User: The target is a MurR/RpiR family transcriptional regulator from Thomasclavelia, possibly just one domain of it.
Target sequence: MKVFLSQNILFKSNEEISEYLFQQCLDNLVATKENLDLATLLKIVQLFKESEDITFLGDEHDLDEFLLLQIKLLTSGKCAYLFKVSETKTVRSYFFNENSVVVIINVCDGFFHYHDALENAKEVGAKVIYISQDYNKEVADKVDIFYRYGVEWSINTGYVSLYYIGELLEKLCIRNF
Starting minibinder: SEEMKRLPRKIVIENVVMAYKYLLREARKAGNDSERLAEIAQQVENLIRVAEKHGAVPPEEMREIFRQQE

Expert: Every structure and every effect on binding described here comes from computation rather than experiment.

User: What does L7A+A19R+H54Q do?

Expert: Predicted affinity falls, so the starting design remains the incumbent. In the binder's first helix, Ala7 gains contact with target Tyr81 and Phe95, while Arg19 hydrogen-bonds to target Gln70 and lies against Ile71 and Leu74. In the second helix, Gln54 lacks the hydrogen bond histidine made to target Tyr81. Binder Met18 also leaves target Leu67. These losses may outweigh the gains.

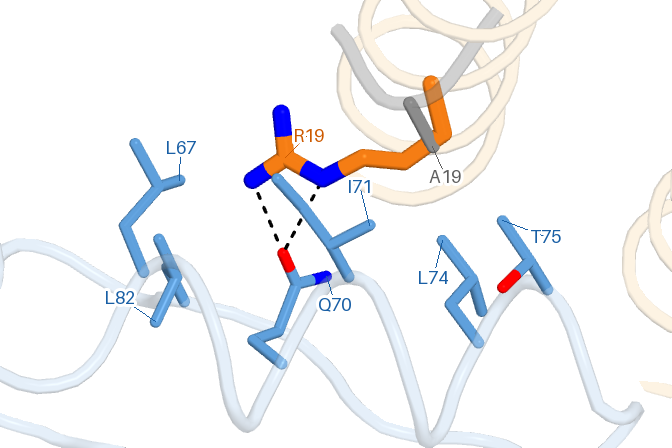
A19R near target Gln70, Ile71 and Leu74, with the old side chain gray, the new one orange and target residues blue. The close-ups each come from a single predicted structure, whose polar contacts are dashed; the text follows the consensus of the predictions, so the two can differ.

User: How about M4Q+M18K+A41R?

Expert: This mutant scores above the start and becomes the incumbent. Binder Gln4 only grazes target Tyr94, as methionine did. Lys18 keeps target Leu67 but drops Leu82, and Arg41 makes no lasting contact. Binder Gln43 loses its hydrogen bond to target Thr75. The contacts don't explain the gain, and no single mutation can be credited.

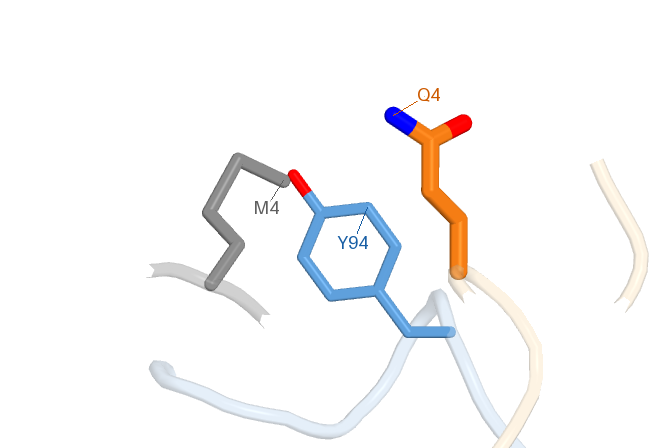
M4Q beside target Tyr94, with the old binder laid onto the new pose.

User: What happens with L47R?

Expert: Predicted affinity is far lower, and the complex cannot be modelled reliably. Leu47, in the binder's second helix, rests against target Leu74 and Thr75. A long, charged side chain probably suits that largely nonpolar spot poorly.

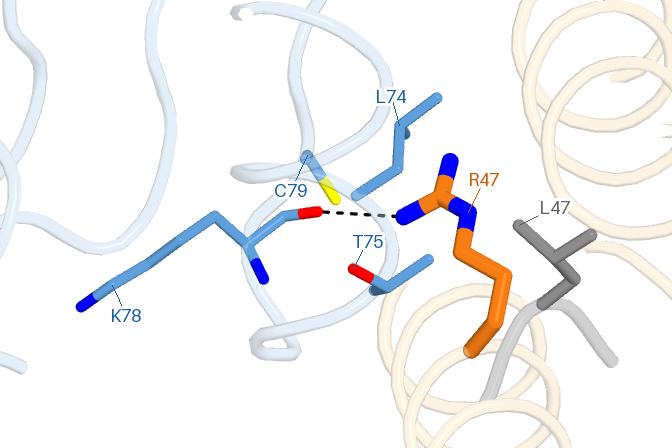
L47R near target Leu74, Thr75, Lys78 and Cys79.

User: And I11R+A19S+Y22M?

Expert: It is predicted to bind much worse. Along the binder's first helix, Arg11 trades contact with target Phe83 for a salt bridge to Glu87, Ser19 merely brushes target Ile71, and Met22 keeps the contact tyrosine had with Ile71. Binder Asn15, Lys18 and Leu23 lose contact with target Tyr81, Leu67 and Thr75, respectively. The salt bridge seems a poor exchange for so much packing.

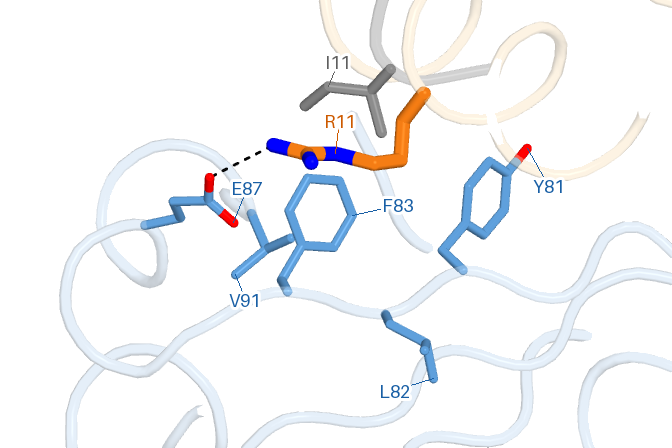
I11R near target Phe83 and Glu87.

User: What about K18I+L47W?

Expert: This pair scores far below the incumbent and yields no trustworthy structure. Binder Lys18 had been touching target Leu67, and Leu47 target Leu74 and Thr75. Tryptophan is hydrophobic but may be too bulky there, though Ile18 could also contribute.

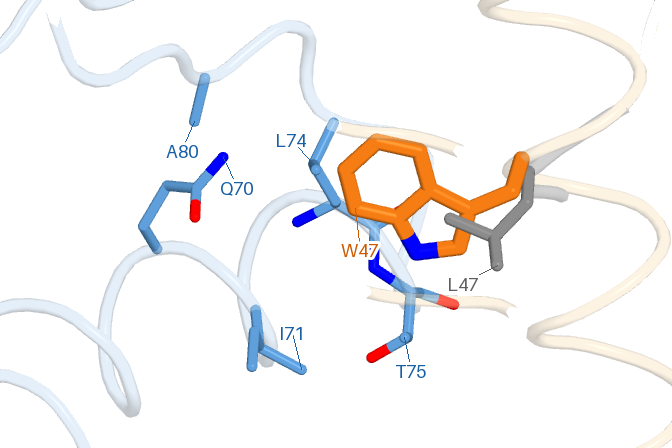
L47W near target Leu74 and Thr75, with the mutant laid onto the earlier design's pose.

User: How does P8R+K21L fare?

Expert: Predicted affinity rises sharply, and both mutations are carried forward. In the previous incumbent, binder Pro8 had no stable contact. Arg8 forms a salt bridge with target Asp53, hydrogen-bonds to Tyr81 and lies against Phe95, and binder Ile11 now reaches Tyr81 and Phe95 too. Arginine's long stem and charged tip plausibly suit aromatic rings beside an acid. Leu21 stays off the target, but could help by favoring the helix, so the credit cannot be divided.

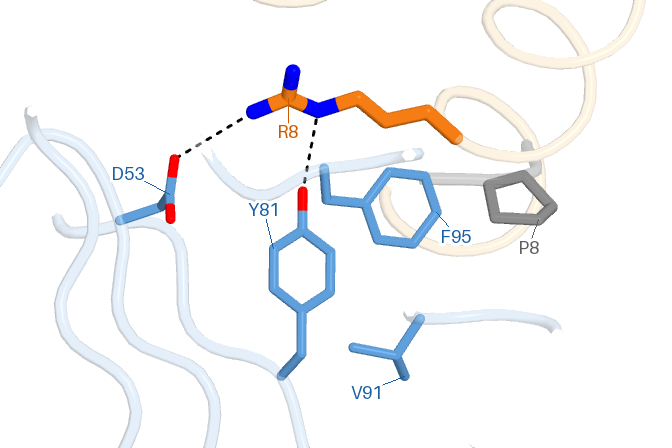
P8R with target Asp53, Tyr81 and Phe95.

User: What is the effect of V50Y?

Expert: It is predicted to diminish binding greatly, and no dependable pose emerges. Val50, in the binder's second helix, sits against the target loop at Gly77 and Cys79. So close an approach to the backbone probably leaves no room for an aromatic ring.

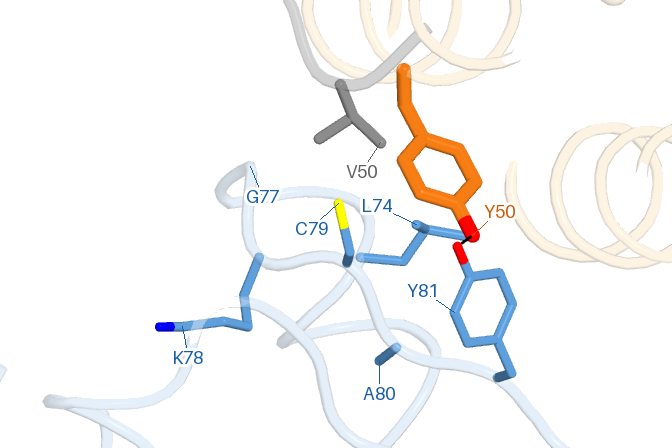
V50Y near target Gly77, Cys79 and Tyr81.

User: And N15F+Y22K?

Expert: Predicted affinity falls steeply. Binder Phe15 touches target Gln70, Tyr81, Leu82 and Phe83, but cannot make asparagine's hydrogen bond to Gln70. Lys22 keeps only target Ile71, where tyrosine also covered Leu68 and Lys72. Binder Lys18 loses its own bond to Gln70 as well. Either the lost polar pairing or the reduced coverage could be responsible.

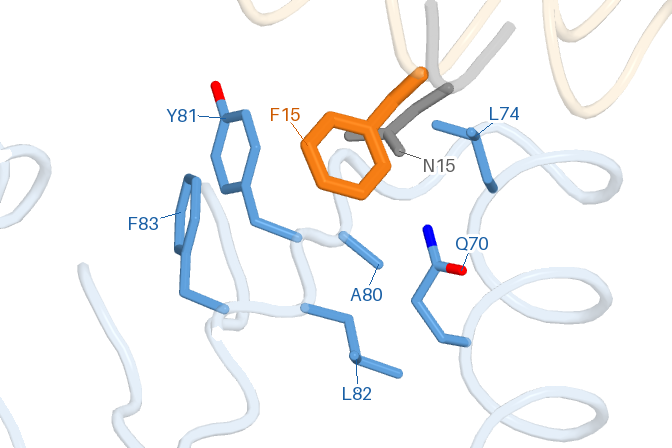
N15F among target Gln70, Tyr81, Leu82 and Phe83.

User: What does L23T do?

Expert: Predicted affinity is about unchanged, and the incumbent stays. Leu23, in the binder's first helix, leans on target Thr75, which the shorter threonine scarcely reaches. That contact appears to contribute little.

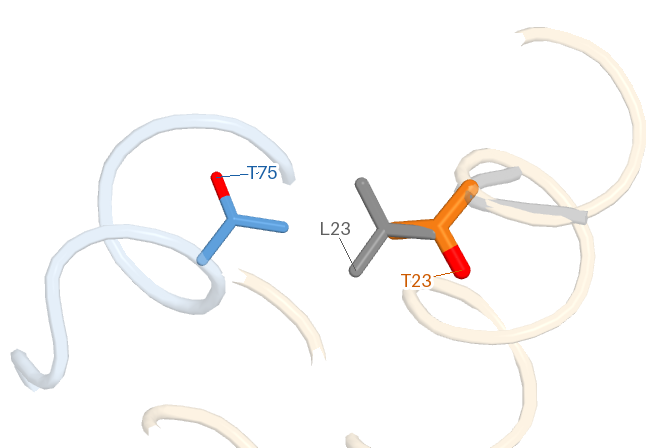
L23T beside target Thr75.

User: How about V12N+L23Y?

Expert: The mutant is predicted to bind far worse. Binder Asn12 keeps valine's contact with target Tyr81 and adds a hydrogen bond, while Tyr23 reaches target Ile71 as well as Thr75. However, binder Ala19, Tyr22 and Asn46 lose target Leu74, Lys72 and Ser76, respectively. The larger ring may shift the helices, or burying a polar group at position 12 may be costly.

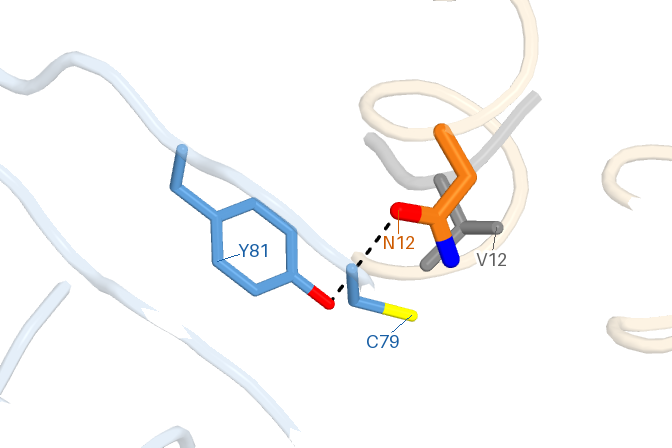
V12N near target Cys79 and Tyr81.

User: What happens with R8Y?

Expert: It scores well below the incumbent. Binder Tyr8 lies among target Tyr81, Phe83 and Phe95, but the salt bridge to Asp53 and the hydrogen bond to Tyr81 are gone. Binder Ile11 slips off Tyr81 and Phe95, and binder Glu14 ends up near the like-charged target Glu87. This lone mutation suggests that aromatic packing cannot replace arginine's polar tip.

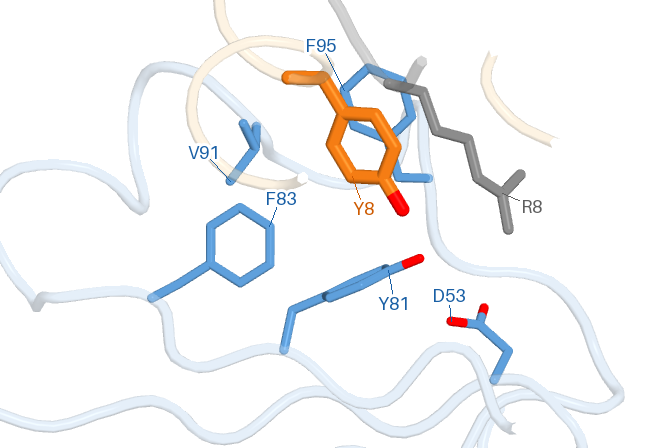
R8Y near target Asp53, Tyr81, Phe83 and Phe95.

User: And N15Q+K18M?

Expert: Predicted affinity is much lower. Binder Gln15 still hydrogen-bonds to target Gln70 and adds a bond to the backbone of Leu82. Met18, a return to the starting residue, loses lysine's contact with target Leu67 and its bond to Gln70. Binder Arg8 and Ile11 also lose their hold on target Tyr81, so the disturbance seems to spread along the helix.

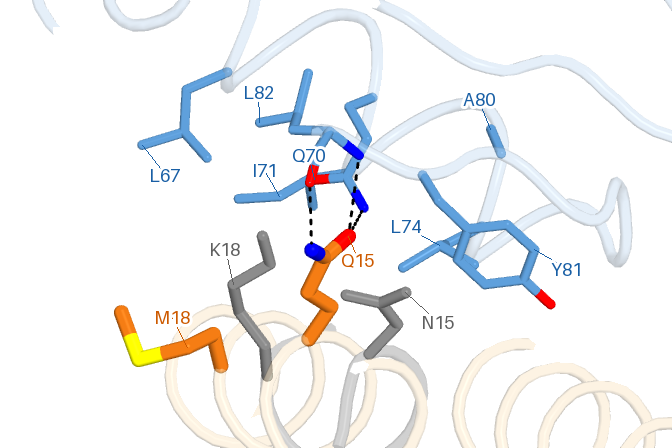
N15Q+K18M near target Leu67, Gln70 and Leu82.

User: What about Q4V?

Expert: It scores about level with the incumbent and is not kept. Near the start of the binder's first helix, valine touches target Tyr94 just as glutamine does, so the amide appears dispensable.

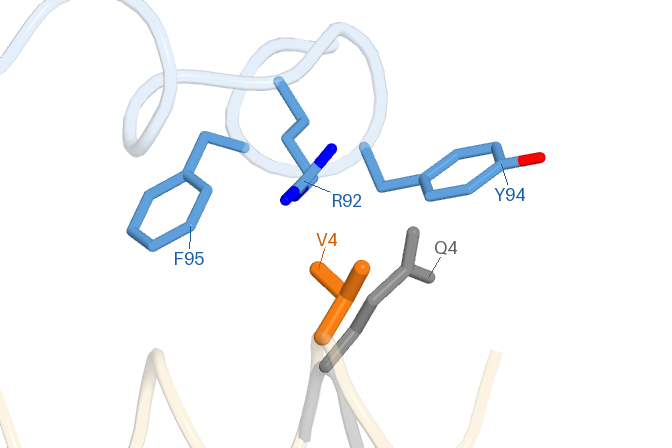
Q4V near target Tyr94 and Phe95.

User: How does I11E fare?

Expert: Predicted affinity holds roughly steady, so isoleucine stays. Binder Glu11 touches the same target rings, Tyr81, Phe83 and Phe95. Its carbon stem may provide the packing while the charge remains exposed to water.

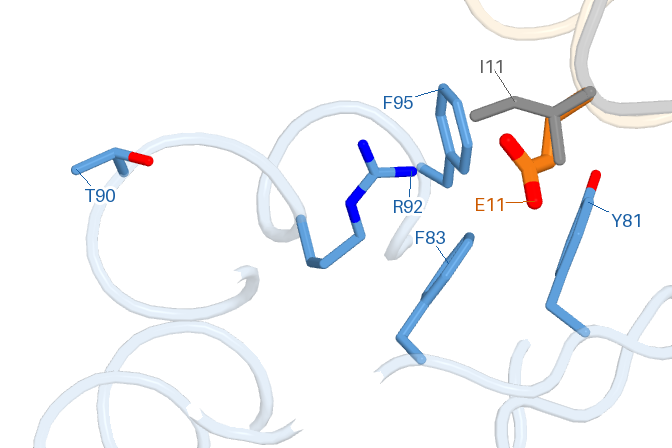
I11E among target Tyr81, Phe83 and Phe95.

User: What does Q4F+I11V+A19M do?

Expert: The combination is predicted to diminish binding severely, and the binder cannot be placed with confidence. In the incumbent, Gln4 meets target Tyr94, Ile11 the aromatic cluster around Phe83, and Ala19 target Leu74. Methionine might crowd Leu74, valine might fall short of the rings, or phenylalanine might not fit, but these effects cannot be separated.

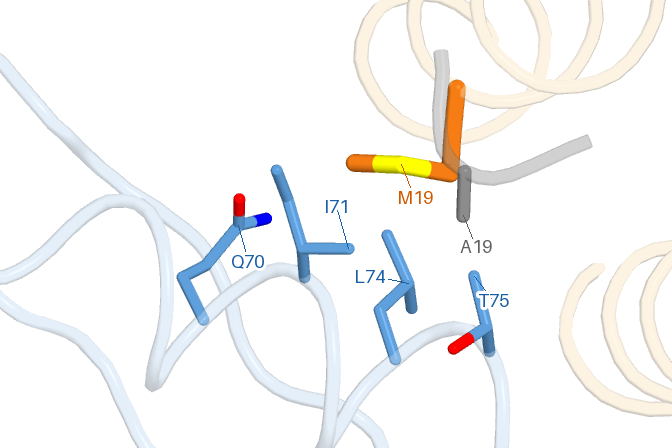
A19M near target Gln70, Ile71, Leu74 and Thr75.

User: And R8L+L47Y?

Expert: Predicted affinity falls a long way, again without a credible model of the complex. Binder Leu8 cannot supply arginine's polar bonds to target Asp53 and Tyr81, and Tyr47 brings a large ring to the spot by target Leu74 and Thr75. Either could be harmful, given the earlier mutants at these positions.

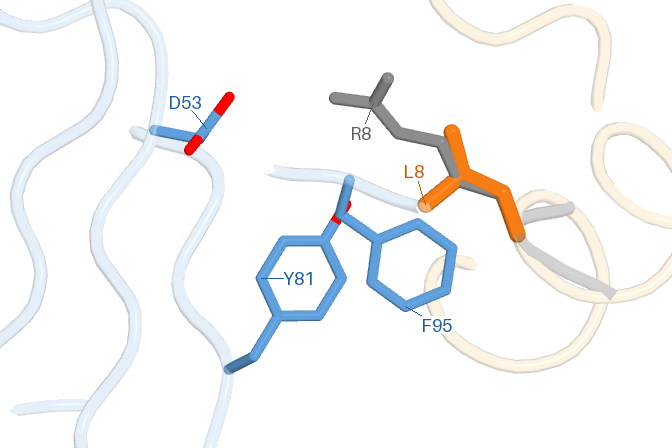
R8L near target Asp53, Tyr81 and Phe95, with the mutant laid onto the earlier design's pose.

User: What is the effect of A56N?

Expert: It is predicted to boost binding and becomes the incumbent. Position 56 lies in a binder loop, and neither alanine nor asparagine keeps contact with the target, so contacts don't explain the gain. Asparagine might favor a helpful loop shape.

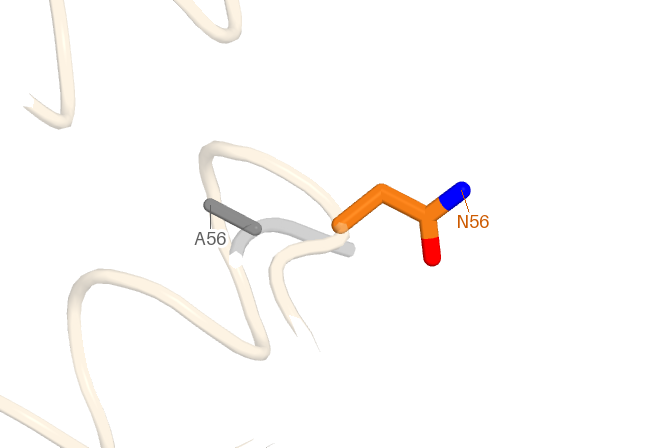
A56N, with no target residue close enough to be drawn.

User: Which design comes out best overall?

Expert: The design carrying M4Q+P8R+M18K+K21L+A41R+A56N has a far higher predicted affinity than the start, and its interface is modelled with confidence.
Its sequence is: SEEQKRLRRKIVIENVVKAYLYLLREARKAGNDSERLAEIRQQVENLIRVAEKHGNVPPEEMREIFRQQE

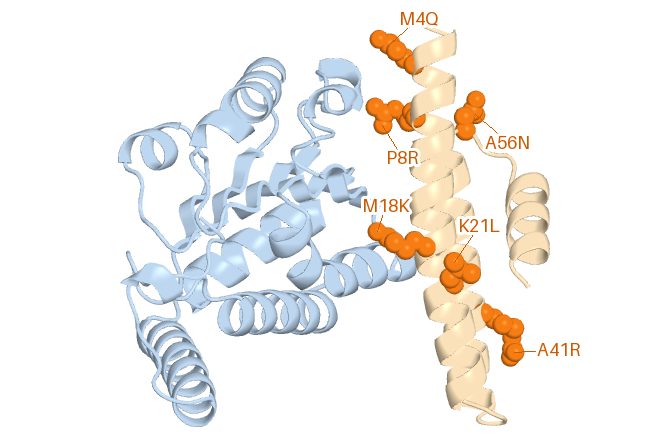
The whole final complex, with the target pale blue, the binder pale orange and side chains that differ from the start as orange spheres.

User: What does this target want from a binder?

Expert: The predictions favor two helices, the first running from the target's aromatic cluster to its helix around Gln70 and Ile71, the second meeting Leu74, Thr75 and the following loop.

On the first helix, they favor arginine at binder position 8. In the final model it lies against target Phe95 and hydrogen-bonds to the backbone of Tyr94 instead of pairing with Asp53, so its polar partner is uncertain. Position 11 takes isoleucine or glutamate against the target's rings. Binder Asn15 and Lys18 hydrogen-bond to target Gln70, Val12 meets Tyr81, the small Ala19 sits by Leu74, and Tyr22 covers Leu68, Ile71 and Lys72. These are worth keeping, although they were only changed in combinations. Binder positions 4 and 23 tolerate valine and threonine, respectively.

On the second helix, the predictions favor compact, nonpolar Leu47 and Val50, alongside Asn46, which hydrogen-bonds to the backbone of target Thr75. Away from the interface, they favor Asn56 in the binder's loop.

They disfavor charge or bulk at binder position 47, a large ring at 50, and giving up the arginine at 8. Extra contacts at one position repeatedly come with losses elsewhere and lower predicted affinity, so each mutation is best judged across the whole interface.